# Mutating a minibinder against a single-stranded DNA-binding protein

Target, a single-stranded DNA-binding protein from the Terrabacteria group: MMNEVVLVGRLTKDPEVVTTENNKKRALITLAVPRKFKNVDGIYETDFIRIVLWNVIALNTKEYCKSGDLLGVKGRIQINSYKDSEENTHYSTDIIAEKITFLTSKKANDVQETIEEEE

Starting binder, 92 residues: GLSFKEFEEILAGLPYSGQARYLLEMAIEMYKRGDITPQEFYNILNFLQEVLEEDYKTVHPDYKEDYEMMIKVIKALKKRAEKDIAAEEANQ

Predicted complex (target, then binder):
Amino acid sequence: MMNEVVLVGRLTKDPEVVTTENNKKRALITLAVPRKFKNVDGIYETDFIRIVLWNVIALNTKEYCKSGDLLGVKGRIQINSYKDSEENTHYSTDIIAEKITFLTSKKANDVQETIEEEE
Amino acid sequence: GLSFKEFEEILAGLPYSGQARYLLEMAIEMYKRGDITPQEFYNILNFLQEVLEEDYKTVHPDYKEDYEMMIKVIKALKKRAEKDIAAEEANQ
């Protein structure tokens, strides 16, 4: 059984943390992830990938990261749903961070490398 | 030591293609283009090594040799990154 996403990219803006109605901490971040191959115009495109952070991961990422920092993310895909006022069901696909590694810092042994949280 | 072209040829020759191989190839390309520093390259390599070592615990037996080869490539690239970091420090 495997549900794993691994990403490396640069944070596009400083993280902001909110407290939800269930008293959990949440942050939404976006990573700029370059593509390996040039498009037909000879340009390397960039994907802007939204990632959901919960609780300790959200708080520590806000504390230690800023716009432009290079991050490694290990996470999972989660499908969520809600009904609108007309009772139509809508689905979203979220990437939920399980581990964030700070890649901008010097040597691994001199750095707080990884933040993990169970969901 | 091996050139980046030789590392890329080793990776392209592996029978299994996966997420970690793609990210490793992309890291090499970013480094060759100057998009990341030697320290950032080292840190990405270390991150990918940890991912591969964890995944290795549960990978199908048919793919274990591919994972082992990717880890060997990463270790060699980390040594190259260390040399590049030292060279940068000597020139400051």

The site is a patch of the target's strands, including Val6, Val8 and Arg10, bordered by loops carrying Lys36, Tyr44 and Leu103 to Lys106. The binder meets it with helices 2 and 3 and the loop between them. Nothing here is measured: both the structures and the effects on binding are computed predictions.

Each mutant is made from, and compared with, the best design so far, called the baseline. Mutated residues always belong to the binder, and the partners they contact belong to the target.

## The edges near Arg10 and Lys36

Q: Asp35 hydrogen-bonds through its backbone to the target's Arg10, while Glu40 forms a salt bridge with Arg10 and packs against Leu70. Claim: the Asp35Ser/Glu40Tyr mutant is predicted to bind better than the baseline. Agree or disagree?

A: Disagree; it is predicted to bind far worse. No reliable bound structure emerges, so new contacts cannot be described. Removing two negative charges near an arginine is a plausible cause.

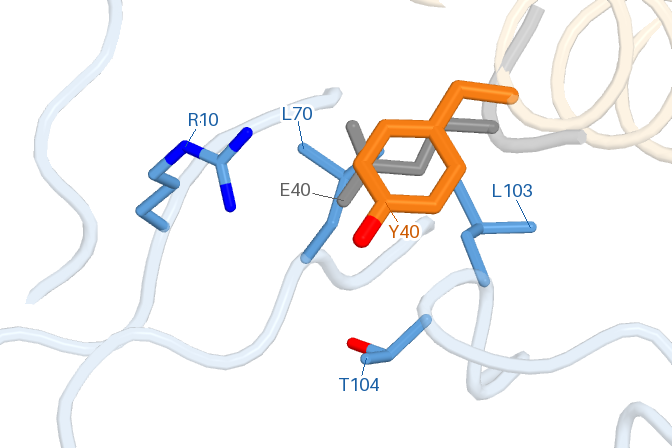
Glu40Tyr near the target's Arg10, Leu70, Leu103 and Thr104, with the old side chain gray, the new one orange and target residues blue. Throughout, dashed lines are the polar contacts of just the one model drawn; the text counts only contacts that most of the models share.

Q: Tyr22 lies against the target's Lys36 and hydrogen-bonds to its backbone, and Arg33 rests on Tyr44. Is Tyr22Pro/Arg33Leu predicted to strengthen or weaken binding?

A: Neither; predicted binding stays about the same. Pro22 only grazes Lys36 and Leu33 has no lasting partner, suggesting that the original contacts contribute little.

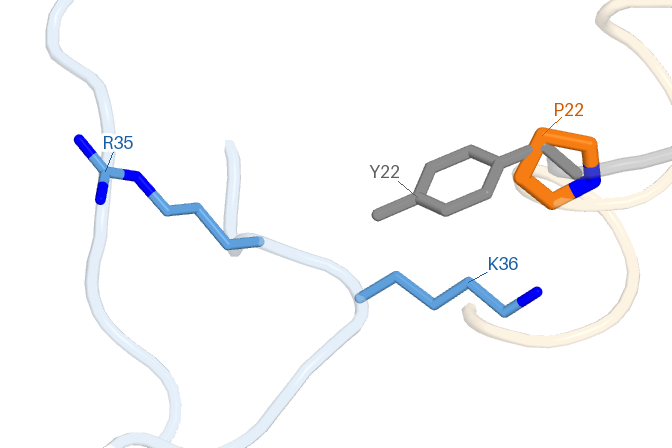
Tyr22Pro beside the target's Arg35 and Lys36.

Q: Leu23 touches the target's Val6, and Met26 lies across Pro34, Arg35 and Lys36. True or false: Leu23Ala/Met26Gly weakens predicted binding.

A: False; predicted binding is stronger, and this becomes the baseline. Both small residues make little contact, and the binder's Gln19 and Tyr22 lose hydrogen bonds, but its Glu25 now packs against Lys36 and its Glu29 against Tyr44. Helix 2 may settle differently, though the contacts do not clearly explain the gain.

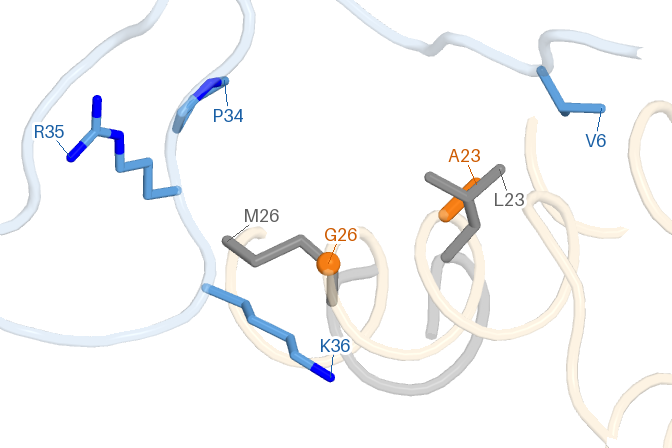
Met26Gly and Leu23Ala with the target's Val6, Pro34, Arg35 and Lys36.

Q: Gln19 rests on the target's Val6, and Glu40 contacts Arg10 and Leu70. Does Gln19Lys/Glu40Asn improve or worsen predicted binding?

A: It worsens it greatly. Lys19 adds a salt bridge with Glu4, while neutral Asn40 keeps Leu70 but loses Arg10. The new charge pair apparently cannot replace the old one.

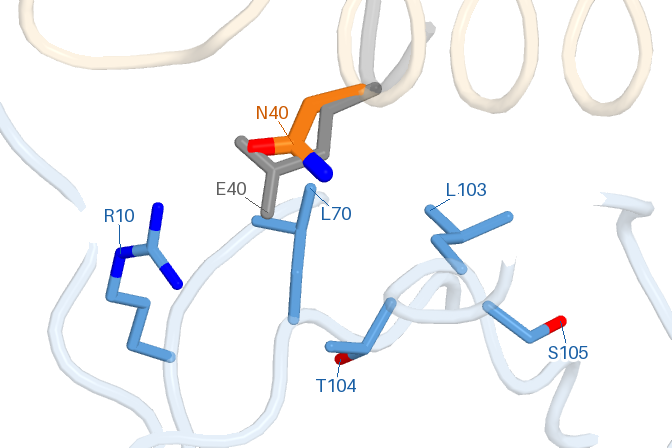
Glu40Asn among the target's Arg10, Leu70 and Leu103 to Ser105.

Q: Glu29 touches the target's Lys36 and Tyr44, hydrogen-bonding to the latter, and Glu40 pairs with Arg10. True or false: Glu29Phe/Glu40Leu is expected to outperform the baseline.

A: False; it is expected to underperform. Phe29 and Leu40 preserve the packing, but the Tyr44 hydrogen bond and Arg10 salt bridge disappear, as does the bond from the binder's Asp35 to Arg10. Nonpolar contact alone seems a poor substitute.

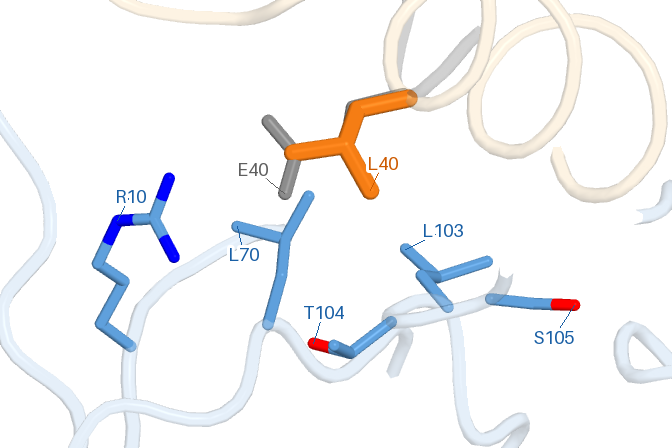
Glu40Leu with the target's Arg10, Leu70 and Leu103 to Ser105.

## The strand surface and its borders

Q: Glu25 forms a salt bridge with the target's Lys36, and Phe47 sits among Val6, Val8, Gly72, Val73 and Thr101. Claim: Glu25Asp/Phe47Tyr is a better predicted binder. Agree or disagree?

A: Disagree; the prediction is much worse. Asp25 keeps the salt bridge, whereas Tyr47 trades Val6 and Val73 for Leu103. The added hydroxyl may fit poorly on this largely nonpolar surface.

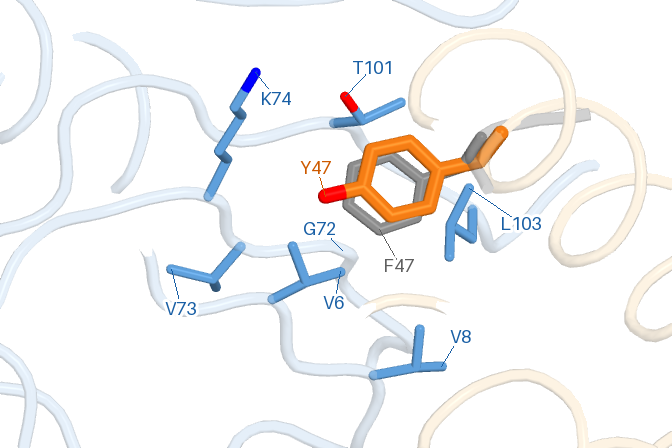
Phe47Tyr amid the target's Val6, Val8, Gly72 to Lys74, Thr101 and Leu103.

Q: Ile44 packs against the target's Val8 and Leu70, while Glu53 has no regular partner. Is Ile44Thr/Glu53Lys predicted to strengthen or weaken binding?

A: It is predicted to strengthen it, and both mutations join the baseline. Thr44 keeps Val8, and Lys53 stays out of contact. The binder's Met30 now reaches Val8 and its Ile36 reaches Leu70, so a smaller residue 44 may let its neighbors close in. A contribution from the charge reversal cannot be excluded.

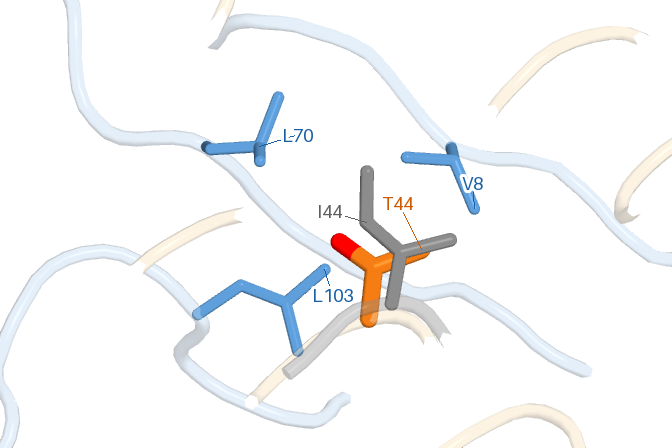
Ile44Thr near the target's Val8, Leu70 and Leu103.

Q: Gly26 makes no consistent contact, and Gln39 leans on the target's Lys106. True or false: Gly26Met/Gln39Glu makes the design a weaker predicted binder.

A: False; predicted binding barely shifts, and the baseline stands. Met26 regains Pro34, Arg35 and Lys36, while Glu39 touches Ser105 and Lys106 and hydrogen-bonds to the Lys106 backbone. The neutral result cautions against crediting glycine alone for the earlier gain.

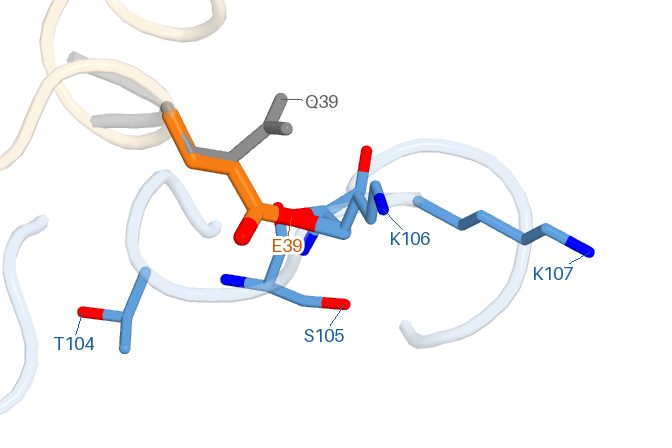
Gln39Glu beside the target's Thr104 to Lys107.

Q: Ala20 grazes the target's Val6. Glu40 contacts Arg10 and Leu70 and, in this baseline, also hydrogen-bonds to Thr104. Can you tell whether Ala20Pro/Glu40Tyr improves or worsens predicted binding?

A: It worsens it. Tyr40 lies against Leu70 and Thr104 but loses both polar interactions, a likely cost. Pro20 hardly reaches Glu4 and Val6 and may disturb helix 2, whose Tyr22 leaves Lys36.

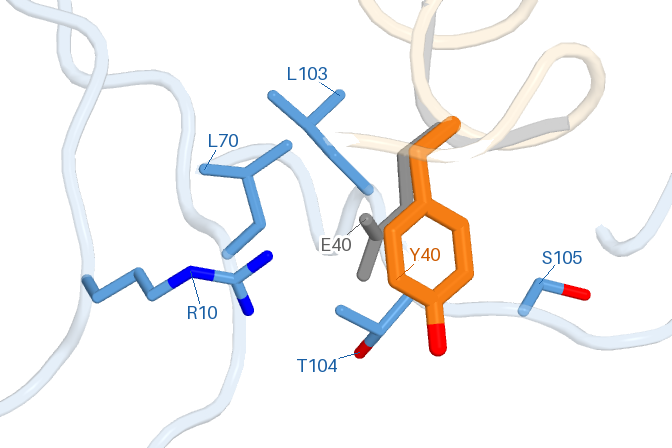
Glu40Tyr with the target's Arg10, Leu70 and Leu103 to Ser105.

Q: Phe47 covers the patch around the target's Val8 and Gly72, and Leu48 skims Val6. True or false: Phe47Tyr/Leu48Asn would outperform the baseline in predicted binding.

A: False; it falls far behind, with no trustworthy placement of the binder. Adding two polar groups beside a nonpolar surface may be responsible.

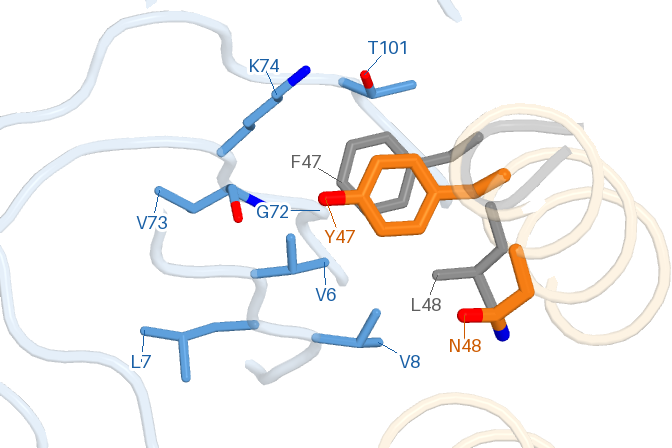
Phe47Tyr and Leu48Asn by the target's Val6 to Val8, Gly72 to Lys74 and Thr101.

Q: Phe47 occupies that same patch, while Glu89, in helix 4, has no stable target contact. Claim: Phe47Tyr/Glu89Lys is predicted to bind better. Agree or disagree?

A: Disagree; it is predicted to bind much worse, even though Tyr47 retains most of the packing and hydrogen-bonds to the Val73 backbone. Lys89 finds no partner, so the tyrosine, shared by three poor mutants, is the likely cause. One hydrogen bond may not repay the cost of accommodating its hydroxyl.

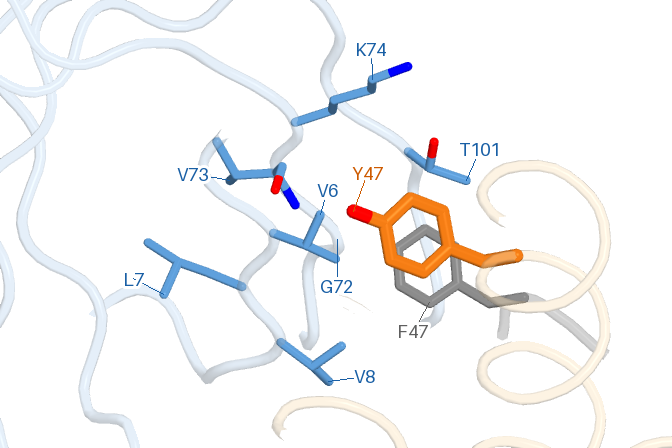
Phe47Tyr against the target's Val6 to Val8, Gly72 to Lys74 and Thr101.

Q: Glu40 engages the target's Arg10, Leu70 and Thr104, and Leu48 lightly touches Val6. Is Glu40Ile/Leu48Met predicted to strengthen or weaken binding?

A: It is predicted to weaken it sharply. Ile40 keeps only packing against Thr104, Met48 just brushes Val6 and Val8, and the binder's Ile36 leaves Leu70. The missing carboxylate is again a reasonable suspect.

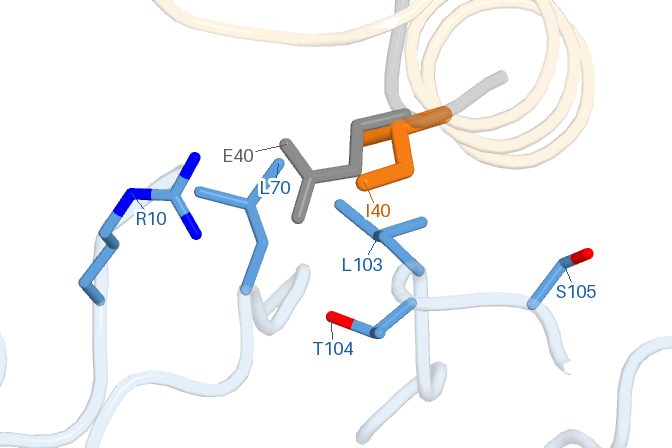
Glu40Ile near the target's Arg10, Leu70 and Leu103 to Ser105.

## The Leu103 loop and the Val6 strand

Q: Asn43 packs against the target's Leu103 and hydrogen-bonds to the backbone of Leu103 and Ser105. Val51 skims Glu4 and Val6. True or false: Asn43Tyr/Val51Asn gives a weaker predicted binder.

A: True. Tyr43 spreads over Leu103, Lys106 and Asn109 without those hydrogen bonds, Asn51 makes only glancing contacts, and the binder's Met30 loses Val8. Either mutation could account for the decline.

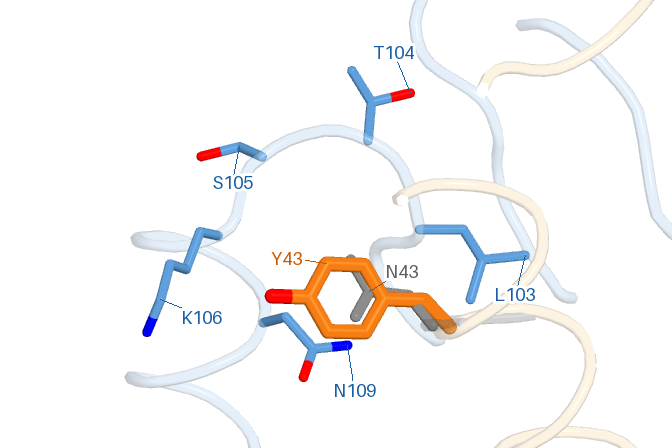
Asn43Tyr along the target's Leu103 to Lys106 and Asn109.

Q: Gln19 touches the target's Val6, and Glu29 rests on Lys36 while hydrogen-bonding to Tyr44. Does Gln19Leu/Glu29Asp improve or worsen predicted binding?

A: It worsens it. Leu19 extends its packing to Glu4 and Val5, but Asp29 loses Tyr44 and scarcely meets Lys36, which the binder's Tyr22 also leaves. Aspartate may simply be too short.

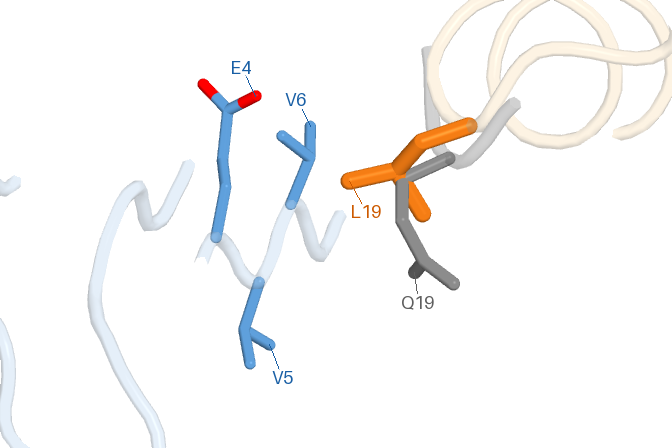
Gln19Leu beside the target's Glu4, Val5 and Val6.

Q: Asn43 bonds to the backbone of the target's Leu103 loop, and Glu50 grazes Lys99. True or false: Asn43Phe/Glu50Arg is expected to outperform the baseline.

A: False; the two are predicted to roughly tie. Phe43 packs against Leu103, Lys106 and Asn109. Arg50 forms salt bridges with Glu113 and Glu116, though it sits near the positive Lys99. These new contacts may offset the lost hydrogen bonds.

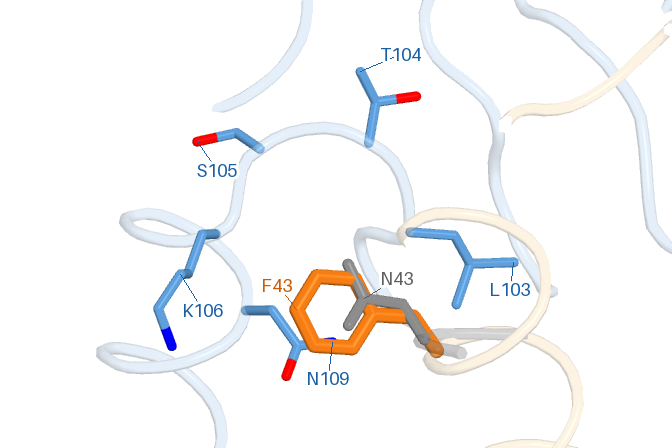
Asn43Phe along the target's Leu103 to Lys106 and Asn109.

Q: Ala23 lightly touches the target's Val6, and Asn43 bonds to Leu103 and Ser105. Claim: Ala23Tyr/Asn43His is a better predicted binder. Agree or disagree?

A: Disagree; predicted binding is worse. Tyr23 packs against Val6 while the binder's Gln19 loses it, which suggests crowding. His43 keeps Leu103, but gains nothing to replace the hydrogen bonds.

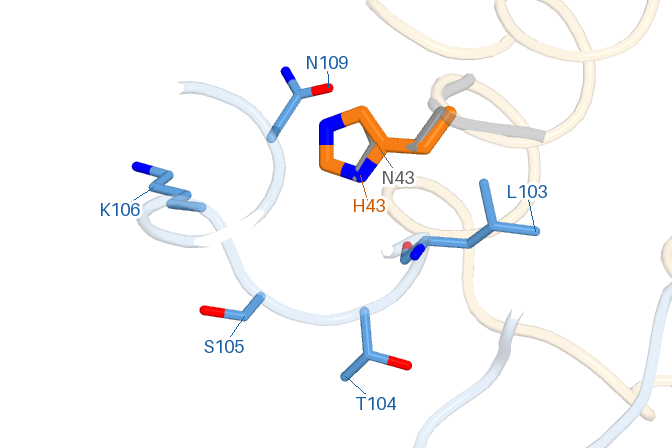
Asn43His near the target's Leu103 to Lys106 and Asn109.

## Around Pro34, Lys36 and Val6

Q: Tyr22 rests on the target's Lys36, and Asp35 bonds through its backbone to Arg10. Is Tyr22Glu/Asp35Leu predicted to strengthen or weaken binding?

A: It is predicted to strengthen it, making this the new baseline. Glu22 forms a salt bridge with Lys36. Leu35 keeps the backbone bond, which needs no particular side chain, and adds nonpolar contact with Pro34. Either or both may help.

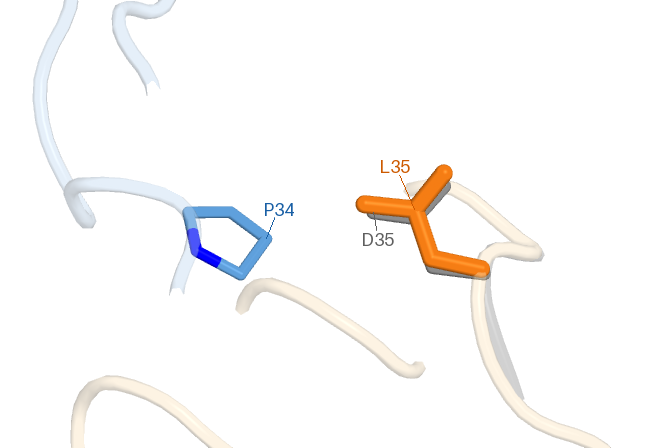
Asp35Leu next to the target's Pro34.

Q: Gln19 contacts the target's Val6, and Glu40 engages Arg10, Leu70 and Thr104. True or false: Gln19Tyr/Glu40Leu weakens predicted binding.

A: True, and by a wide margin. Tyr19 adds contact with Glu4, and Leu40 packs against Leu70 and Thr104, but the salt bridge and hydrogen bond vanish. The binder's Gln39 also loses Lys106. As before, packing seems unable to replace the carboxylate.

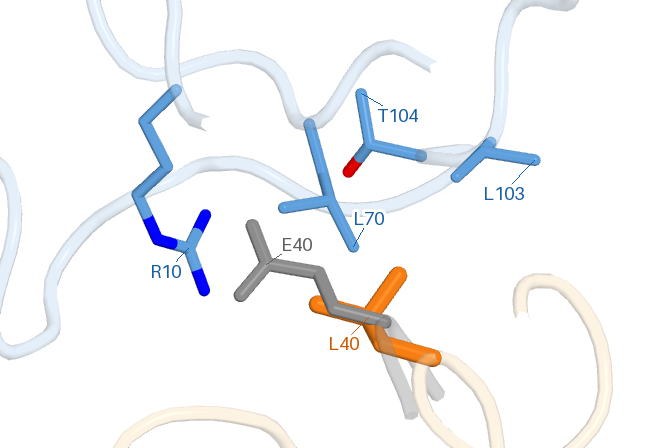
Glu40Leu with the target's Arg10, Leu70, Leu103 and Thr104.

Q: Gln19 lies on the target's Val6, and Thr44 on Val8. Can you tell whether Gln19Asp/Thr44Ala improves or worsens predicted binding?

A: Neither; it looks neutral and is not kept. Asp19 packs against Val5 and Val6, while Ala44 only brushes Val8 and Leu103. Position 44 appears to need little bulk.

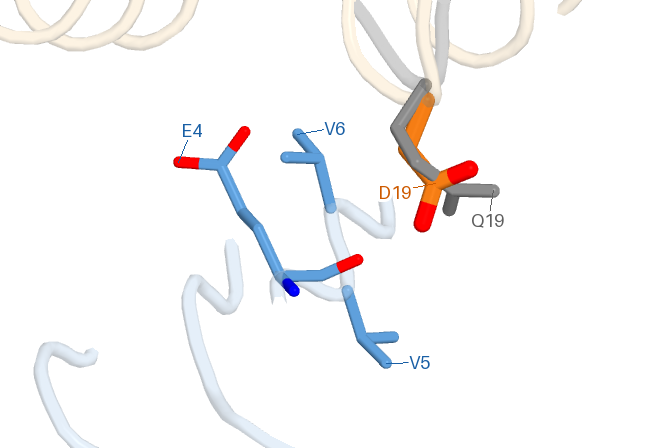
Gln19Asp beside the target's Glu4, Val5 and Val6.

## What this target wants

The best design carries Tyr22Glu, Leu23Ala, Met26Gly, Asp35Leu, Ile44Thr and Glu53Lys. It is predicted to bind far better than the start, with a confidently modelled interface.

Final binder: GLSFKEFEEILAGLPYSGQAREALEGAIEMYKRGLITPQEFYNTLNFLQEVLKEDYKTVHPDYKEDYEMMIKVIKALKKRAEKDIAAEEANQ

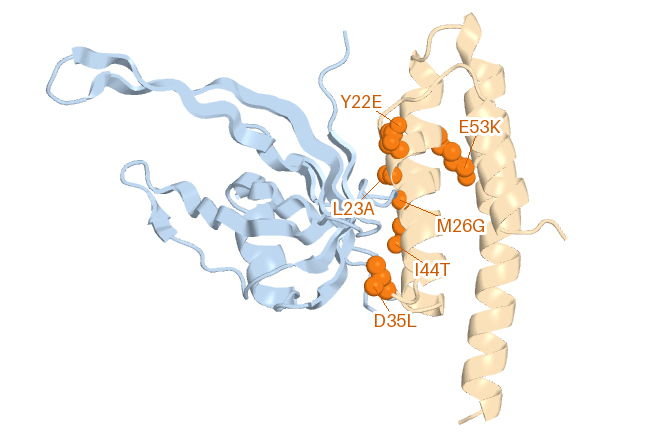
The final complex, with the target pale blue, the binder pale orange and side chains that differ from the start as orange spheres.

The predictions favor a nonpolar center with well-matched polar partners around it. The binder's Phe47 covers the target's Val6, Val8 and Gly72 patch, and its Glu40 links Arg10 to Thr104. Every mutant replacing Phe47 with tyrosine, or Glu40 with an uncharged residue, fares worse. Because mutations come in pairs, these recurring patterns are the firmest evidence.

At the rim, the predictions favor acidic binder residues 22 and 25 facing the target's Lys36, a Glu29 long enough to bond to Tyr44, and Leu35 against Pro34. The binder's Asn43 suits the exposed backbone of the Leu103 loop, although phenylalanine is tolerated alongside Arg50. Small side chains at binder positions 23 and 44 accompany gains, while position 26 seems permissive.

The changes to avoid, on these predictions, are a hydroxyl on the binder's ring at position 47, loss of its carboxylate at position 40, and extra bulk that costs an existing salt bridge or hydrogen bond.